# Editing a minibinder against an endoribonuclease L-PSP family protein

The target was an endoribonuclease L-PSP family protein from Gammaproteobacteria.

Target sequence: MTTIQRKETSPRMSQAIAVNGFVFLSGQVADHLQGNIQQQTTEVLAKIEKWLAESGSDKSRLISVNIWLSDIEHFNAMNEVYEAWLGNSNQPTRACVQSALADPSYLIEAQAVALSLSA

Starting binder: GLRISGASVFDADELSDADVDEIVEAFRRAREEKRNLIVLVYFRDPETGEEEPMVVIVKRGKLVGMSEEDFERFLERLERRR

Predicted structure:
């Protein structure tokens, strides 16, 4: 029997799911929507780290990161934060595209998949 | 203690003096050891209630997008946040 561990479940989703040594996160957005792209990216990445840690993982175990930007002109400024956050090793696969997001004030949404530290 | 890793976000109003000391030390160590560190702090104007975010990025020990003078002002503001 496969055990699915869910974190922060609401009527529409769980923020994180741990199953079979994998950790799946919901898309993360910033809480302070008046922030610029670097500020919103920092909040998003901090939330990803929080959910990974709560799920028995960390960013060294990342497999995949998807990034949606409201405006592709933010690409370089976002990457400045993302690259500093990620460091020089354990790079996940990544896609980064422009898309309308659920609120016009969201500049970035990011979604991660990782392995647990124990897997 | 205060958890300071990869990307950290703090509300200045919630930080103790010991928390501030940990943040200052984390930056000092990151710069000396040529490590990465990203810290975002929200400062609140007590008269208007408006939040002012300040992000500091250190990449391989070097400040990114911030002068040394701006970094020193950030540290001074952090120490006087209350």
């Amino acid at each position: 029997m496969t055990t699915i561990q869910r974190k922060e479940t609401s009527p529409r989703m769980s923020q994180a799911i741990a199953v079979n040594g994998f950790v799946f996160l919901s898309g993360q957005v910033a809480d302070h929507l008046q922030g610029n792209i670097q500020q919103q990216t920092t909040e998003v990445l901090a939330k990803i780290e929080k959910w990974l840690a709560e799920s028995g993982s960390d960013k060294s175990r990342l497999i995949s990161v998807n990034i949606w930007l409201s405006d592709i002109e933010h690409f370089n400024a976002m990457n400045e934060v993302y690259e500093a956050w990620l460091g020089n090793s354990n790079q996940p696969t990544r896609a980064c595209v422009q898309s309308a997001l659920a609120d016009p004030s969201y500049l970035i949404e990011a979604q991660a998949v990782a392995l647990s530290l124990s897997a | 203690g205060l958890r300071i890793s990869g990307a950290s976000v703090f509300d200045a109003d919630e930080l103790s003096d010991a928390d501030v000391d940990e943040i200052v030390e984390a930056f000092r160590r990151a710069r000396e050891e040529k490590r990465n560190l990203i810290v975002l702090v929200y400062f609140r104007d007590p008269e208007t209630g408006e939040e002012e975010p300040m992000v500091v990025i250190v990449k391989r020990g070097k400040l990114v997008g911030m002068s040394e003078e701006d970094f020193e002002r950030f540290l001074e503001r952090l120490e006087r946040r209350r």

All structures and outcomes described here were predicted by a model, and none was measured in an experiment.

## Mutant 1: L40F+P53S+V64I

L40F+P53S+V64I ranked lower than the starting binder, which remained the reference, meaning the best design so far. On binder strand 2, F40 kept leucine's contacts with target Q39, T42 and E43 and also reached H32. Binder Y42 lost its hydrogen bonds to target H32 and E43, perhaps crowded by the new ring. On strand 3, S53 exchanged packing against target Q39 for a backbone hydrogen bond, while loop residue I64 only grazed target E80.

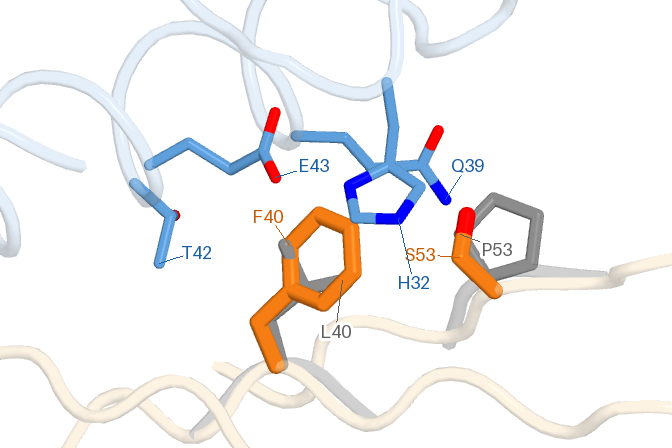
L40F and P53S near target H32, Q39, T42 and E43, with old side chains gray, new ones orange and target residues blue. Throughout, dashed lines are the polar contacts of just the one model drawn; some don't hold up in repeat predictions, and the text doesn't count them.

## Mutant 2: F27L+R60E

F27L+R60E improved predicted binding and became the reference. Binder position 27, in helix 1, had no lasting target contact with either side chain. Loop residue E60 hydrogen-bonded to target N88, as arginine had. Elsewhere, binder V9 gained contact with target T42, while binder Y42 lost its hydrogen bond to target H32 and binder V55 left target Q39. These shifts did not clearly explain the gain.

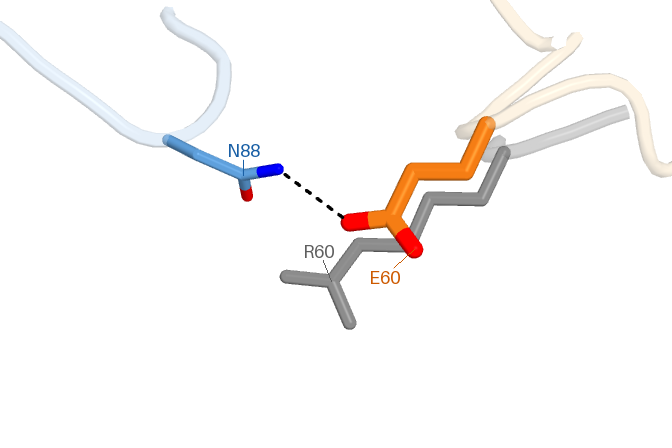
R60E beside target N88.

## Mutant 3: L40I+E60L

L40I+E60L was expected to reduce affinity sharply and was discarded. Binder I40 rested against target Q39 and T42 just as leucine had. Binder L60, whose side chain cannot form hydrogen bonds, merely brushed target N88. Losing that polar link was a plausible cause, although isoleucine's different branching may also have mattered.

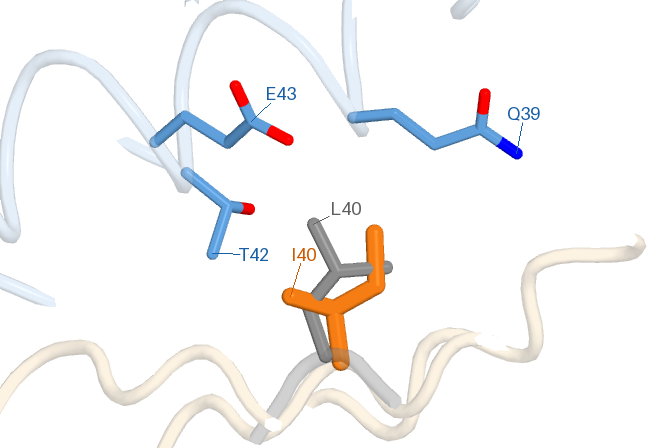
L40I with target Q39, T42 and E43.

## Mutant 4: Y42G+E51I

With Y42G+E51I, predicted binding was essentially unchanged, and the reference stood. Glycine removed the binder tyrosine's packing against target H32 and E43 and its hydrogen bond to E43. On strand 3, however, I51 lay against target H32 and made a backbone hydrogen bond to Q34, while binder P53 and V55 gained contacts with target Q39. Closer engagement of this strand may have offset the missing ring.

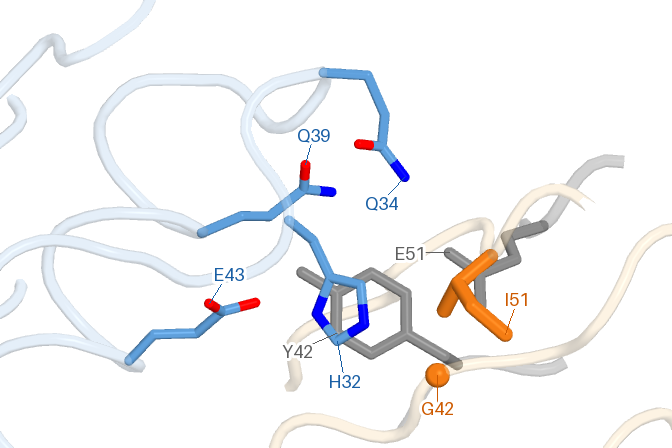
Y42G and E51I among target H32, Q34, Q39 and E43.

## Mutant 5: G6E+I38V+Y42V

G6E+I38V+Y42V ranked far lower and was dropped. On binder strand 2, I38 had covered a largely hydrophobic patch of target T42, V81, A84 and W85. Valine, one carbon smaller, reached only T42 and A84. Binder V42 lost target E43. Loop residue E6 gained a salt bridge to target K59, but binder positions 6 and 7 both lost their backbone hydrogen bonds to target E49. The new charge pair apparently could not compensate for these combined losses.

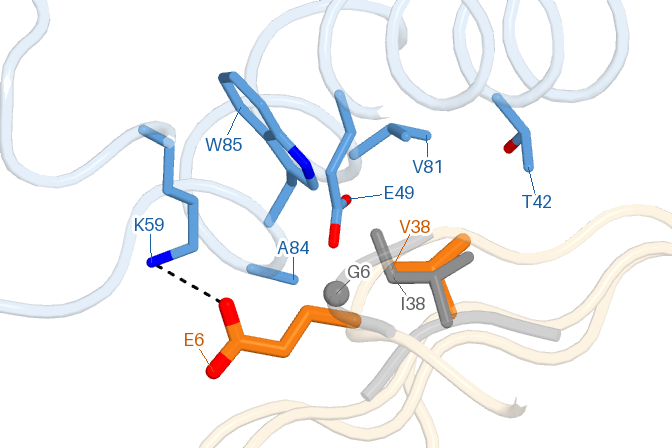
I38V and G6E with target T42, E49, K59, V81, A84 and W85.

## Mutant 6: E60Q+V64I

By the model, E60Q+V64I was less likely to bind, so neither edit was kept. Binder I64 preserved valine's packing against target E80, whereas Q60 lost the hydrogen bond to target N88. Glutamine resembles glutamate in size but is neutral, which suggested that the carboxylate was the better partner, though an effect of V64I could not be excluded.

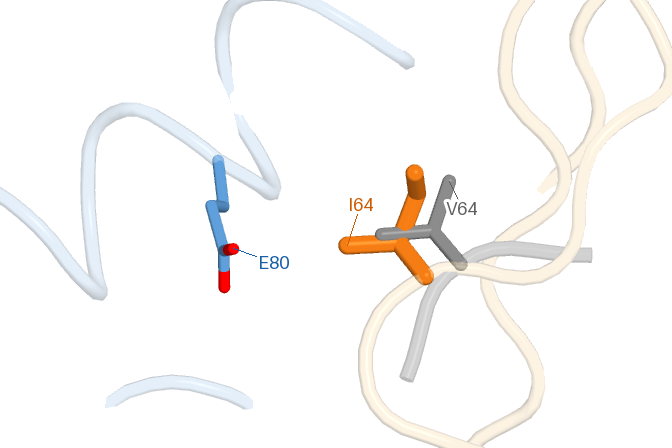
V64I next to target E80.

## Mutant 7: I57T+E60L

I57T+E60L greatly reduced predicted binding and was set aside. The model could not place this binder reliably, leaving its contacts unknown. In the reference, I57 on strand 3 had lightly touched target Q38, V81 and A84, and E60 had bonded to target N88. The edits put a hydroxyl near a nonpolar surface and a hydrocarbon near an amide, and either could have been costly.

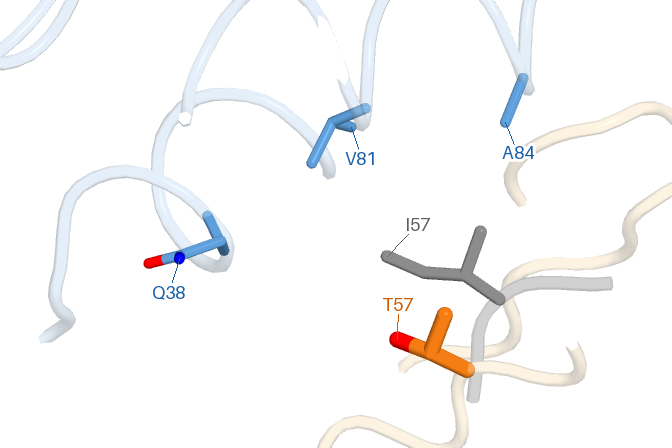
I57T near target Q38, V81 and A84.

## Mutant 8: A7V+D11E+E51Q

A7V+D11E+E51Q ranked far below the reference and was not retained. On binder strand 1, A7 had fitted against target L45 and A46, with a backbone hydrogen bond to E49. Valine touched target A46, E49 and W85 but lost L45 and that bond, and binder V9 lost target T42 and E43. Added bulk may have pushed the strand off the target helix. Farther along, binder E11 grazed target H32 and binder Q51 hydrogen-bonded to that histidine.

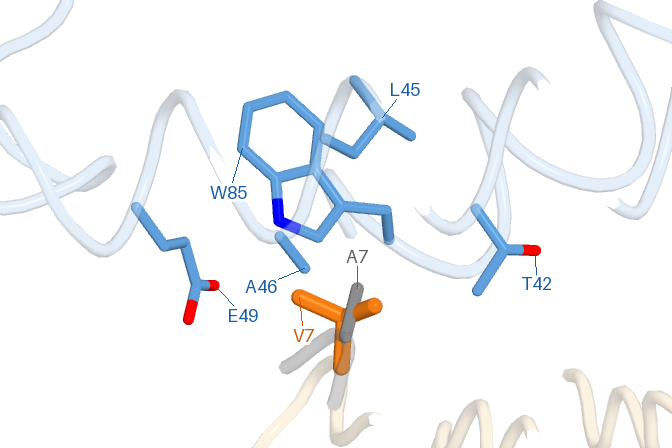
A7V with target T42, L45, A46, E49 and W85.

## Mutant 9: Y42A+E51S

Y42A+E51S was expected to enhance affinity and became the reference. Binder A42 gave up target E43 but still touched H32. Binder S51 packed against target H32, which glutamate had only skimmed, and formed a backbone hydrogen bond to Q34. Binder P53 added a backbone hydrogen bond to target Q39, and binder V55 settled against target Q39 and T42. As in mutant 4, trimming position 42 while replacing E51 seemed to let strand 3 engage more fully.

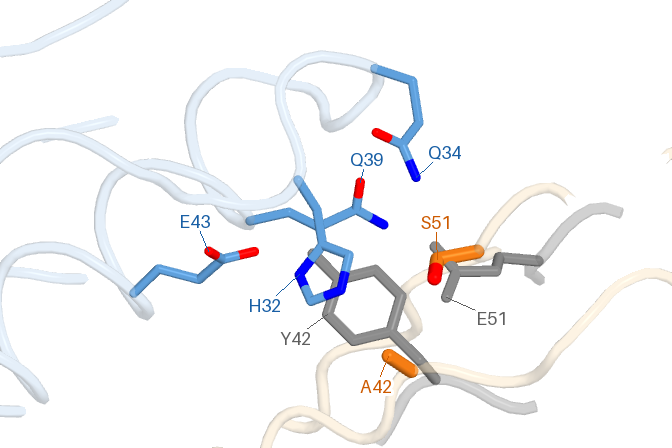
Y42A and E51S beside target H32, Q34, Q39 and E43.

## Mutant 10: G6H+A42Y+V55L

G6H+A42Y+V55L ranked higher, and all three edits were carried forward. Where binder G6 had made only glancing contact, H6 packed against target E49 and K59 and hydrogen-bonded to E49 through both backbone and side chain. The restored Y42 regained target E43, and L55 lay against target Q38 and T42 instead of Q39 and T42. Together these changes apparently outweighed the loss of binder S51's packing on target H32 and binder P53's bond to target Q39.

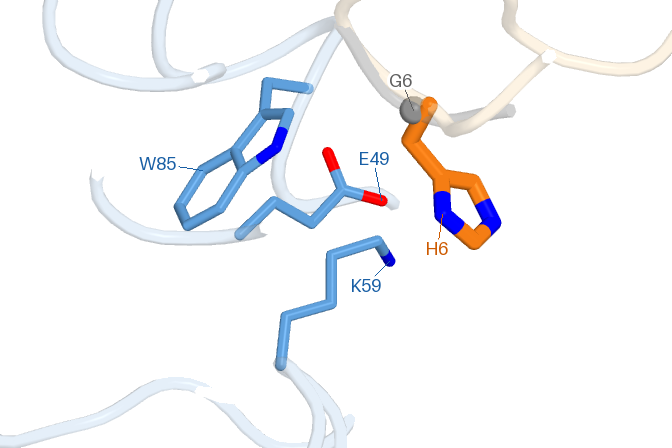
G6H with target E49, K59 and W85.

## Mutant 11: D13E+D19E+S51E

D13E+D19E+S51E left predicted binding about the same and was not adopted. Binder positions 13, in a loop, and 19, in helix 1, kept their charge and stayed clear of the target. Binder E51 formed a hydrogen bond to target H32, where serine no longer had a persistent contact, but this brought no evident benefit.

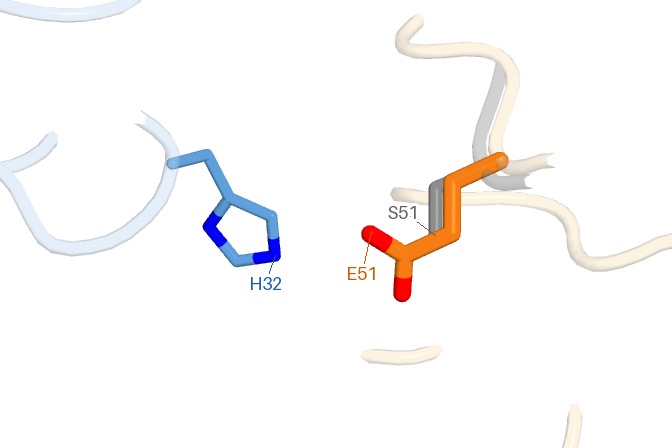
S51E beside target H32.

## Mutant 12: A7P+N36W+I38E

The model found A7P+N36W+I38E much less likely to bind, and the reference stayed. No dependable binding arrangement emerged, so only the old contacts offered clues. Proline lacks the backbone NH that binder A7 probably donated to target E49. Tryptophan replaced the compact loop residue N36, which had hydrogen-bonded to the backbone of target A84. Binder E38 would have brought a charge to the nonpolar patch at target V81, A84 and W85.

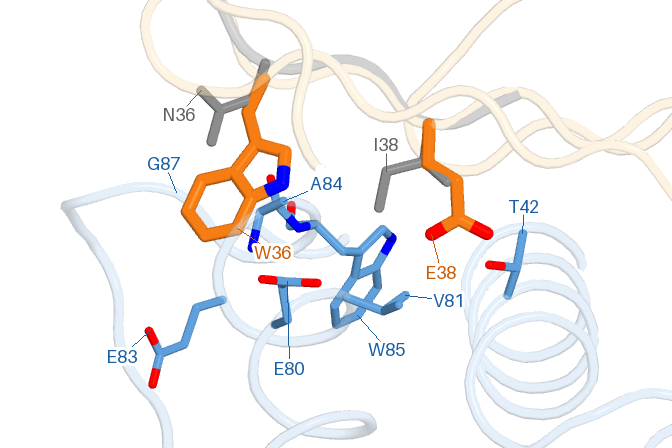
I38E and N36W, with the mutant laid onto the reference's pose, near target T42, V81, A84, W85 and G87.

## Mutant 13: H6S+L40V

Predicted binding was reduced by H6S+L40V, and both edits were dropped. Binder S6 kept the backbone hydrogen bond to target E49 but lost histidine's side-chain bond and packing there. Binder V40 still touched target Q39 and T42, yet binder Y42 lost target E43 and binder L55 lost target T42. The smaller side chains may have supported the interface less well, both directly and through their neighbours.

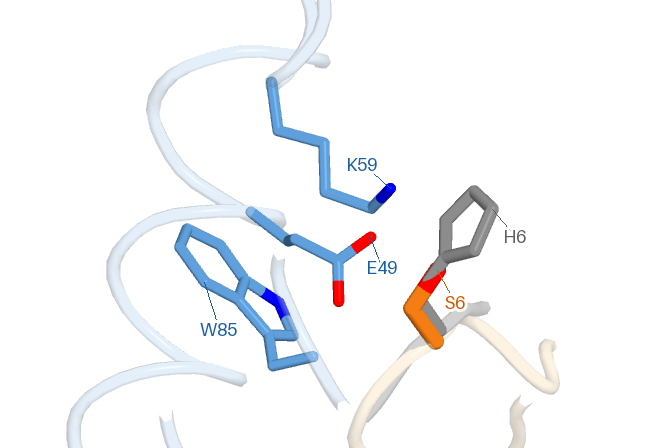
H6S near target E49, K59 and W85.

## Mutant 14: L55H+K59R

L55H+K59R ranked about level with the reference and did not replace it. Binder H55 packed against target Q38 and Q39 and hydrogen-bonded to T42, a seemingly even trade for leucine on this polar surface. In the binder loop, R59 reproduced lysine's salt bridge to target E83 and its contact with A84.

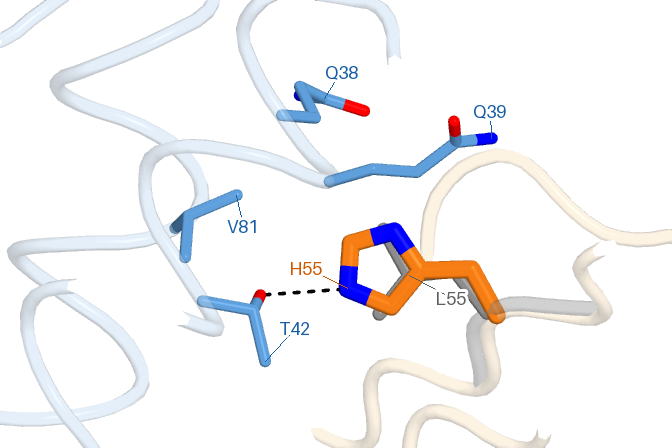
L55H among target Q38, Q39, T42 and V81.

## Mutant 15: L40F+L55K+K59F

A large drop in affinity was expected for L40F+L55K+K59F, which was discarded. Its placement on the target was too uncertain to read contacts from. Binder F59 could not have kept the salt bridge to target E83, K55 put a charge where leucine had packed against target Q38 and T42, and F40 might have crowded its neighbours. Their separate effects remained unknown.

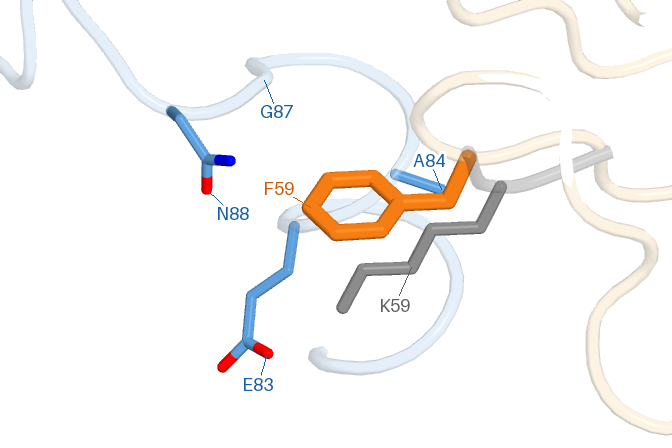
Binder edit K59F with target E83, A84, G87 and N88.

## Mutant 16: N36H+V64F

N36H+V64F ranked much lower, leaving the reference in place. Binder H36 touched target A84 and G87 but lacked asparagine's hydrogen bond to the A84 backbone. Binder F64 lost the contact valine had made with target E80. Neither ring appeared to suit a loop site previously filled by a compact side chain.

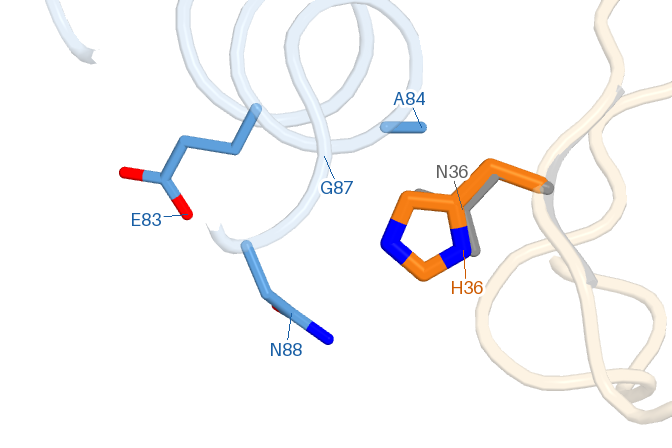
N36H beside target E83, A84, G87 and N88.

## Mutant 17: S5T+H6D

By the model, S5T+H6D was about as likely to bind as the reference, which was retained. Binder loop residue T5 turned serine's faint contact with target E49 into a hydrogen bond. Binder D6 kept the backbone bond to E49 and formed a salt bridge with target K59, but its negative charge also sat near E49. The gains may have been cancelled by this repulsion and the loss of histidine's contacts.

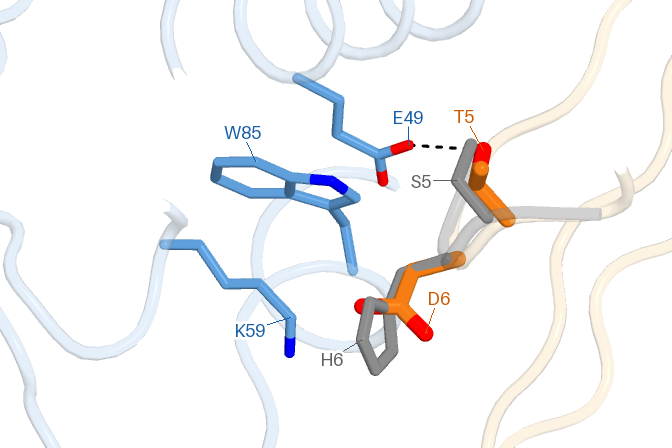
H6D and S5T with target E49, K59 and W85.

## Mutant 18: N36A+V64Y

N36A+V64Y strongly reduced predicted binding and was not kept. Binder A36 lost the hydrogen bond to the backbone of target A84, and binder Y64 scarcely reached target E80. The links from binder K59 to target E83 and from binder E60 to target N88 also vanished, suggesting that this whole side of the interface had loosened.

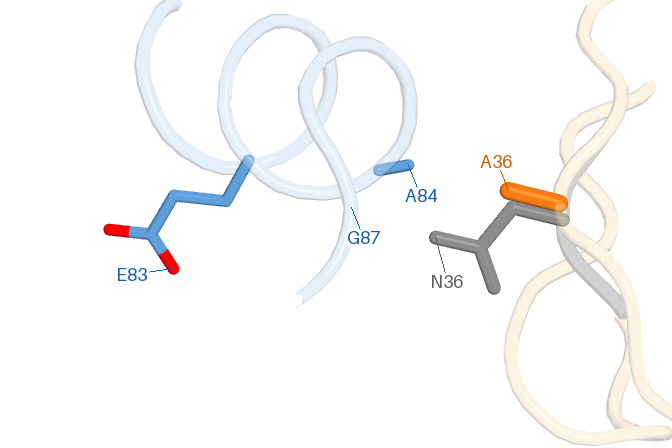
N36A near target E83, A84 and G87.

## The final design

The best design was mutant 10, which ranked far higher than the start and had a confidently predicted interface. Its net edits were G6H+F27L+E51S+V55L+R60E, since position 42 had returned to tyrosine.

Final binder: GLRISHASVFDADELSDADVDEIVEALRRAREEKRNLIVLVYFRDPETGESEPMLVIVKEGKLVGMSEEDFERFLERLERRR

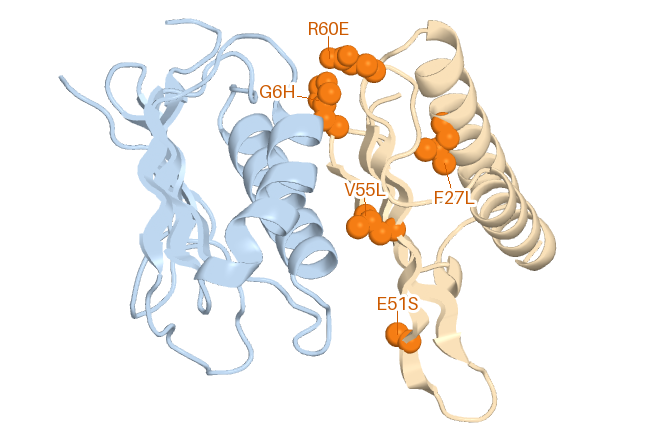
The final complex, with the target pale blue, the binder pale orange and side chains that differ from the start as orange spheres.

## What the target wanted from a binder

The predictions favored nonpolar strand residues fitted closely to the target's helices. These were a small A7 against target L45, A46 and W85, V9 against target T42 and E43, I38 on the patch around target V81, A84 and W85, and L40 against target Q39 and T42.

Around this core, they favored polar loop residues: H6 bonded to target E49, N36 to the backbone of target A84, lysine or arginine at binder 59 to target E83, and E60 to target N88. Valine at binder 64 suited target E80. Binder positions 42, 51 and 55 were more tolerant: a small residue at 42 was acceptable when strand 3 gained contacts, and 55 took leucine or histidine.

The predictions disfavored mutants with valine or proline at binder 7, a smaller or charged residue at 38, aromatic rings at 64, loss of the positive charge at 59, or replacement of N36, L40 or E60. Because edits always came in groups, each of these preferences was an inference from combined changes.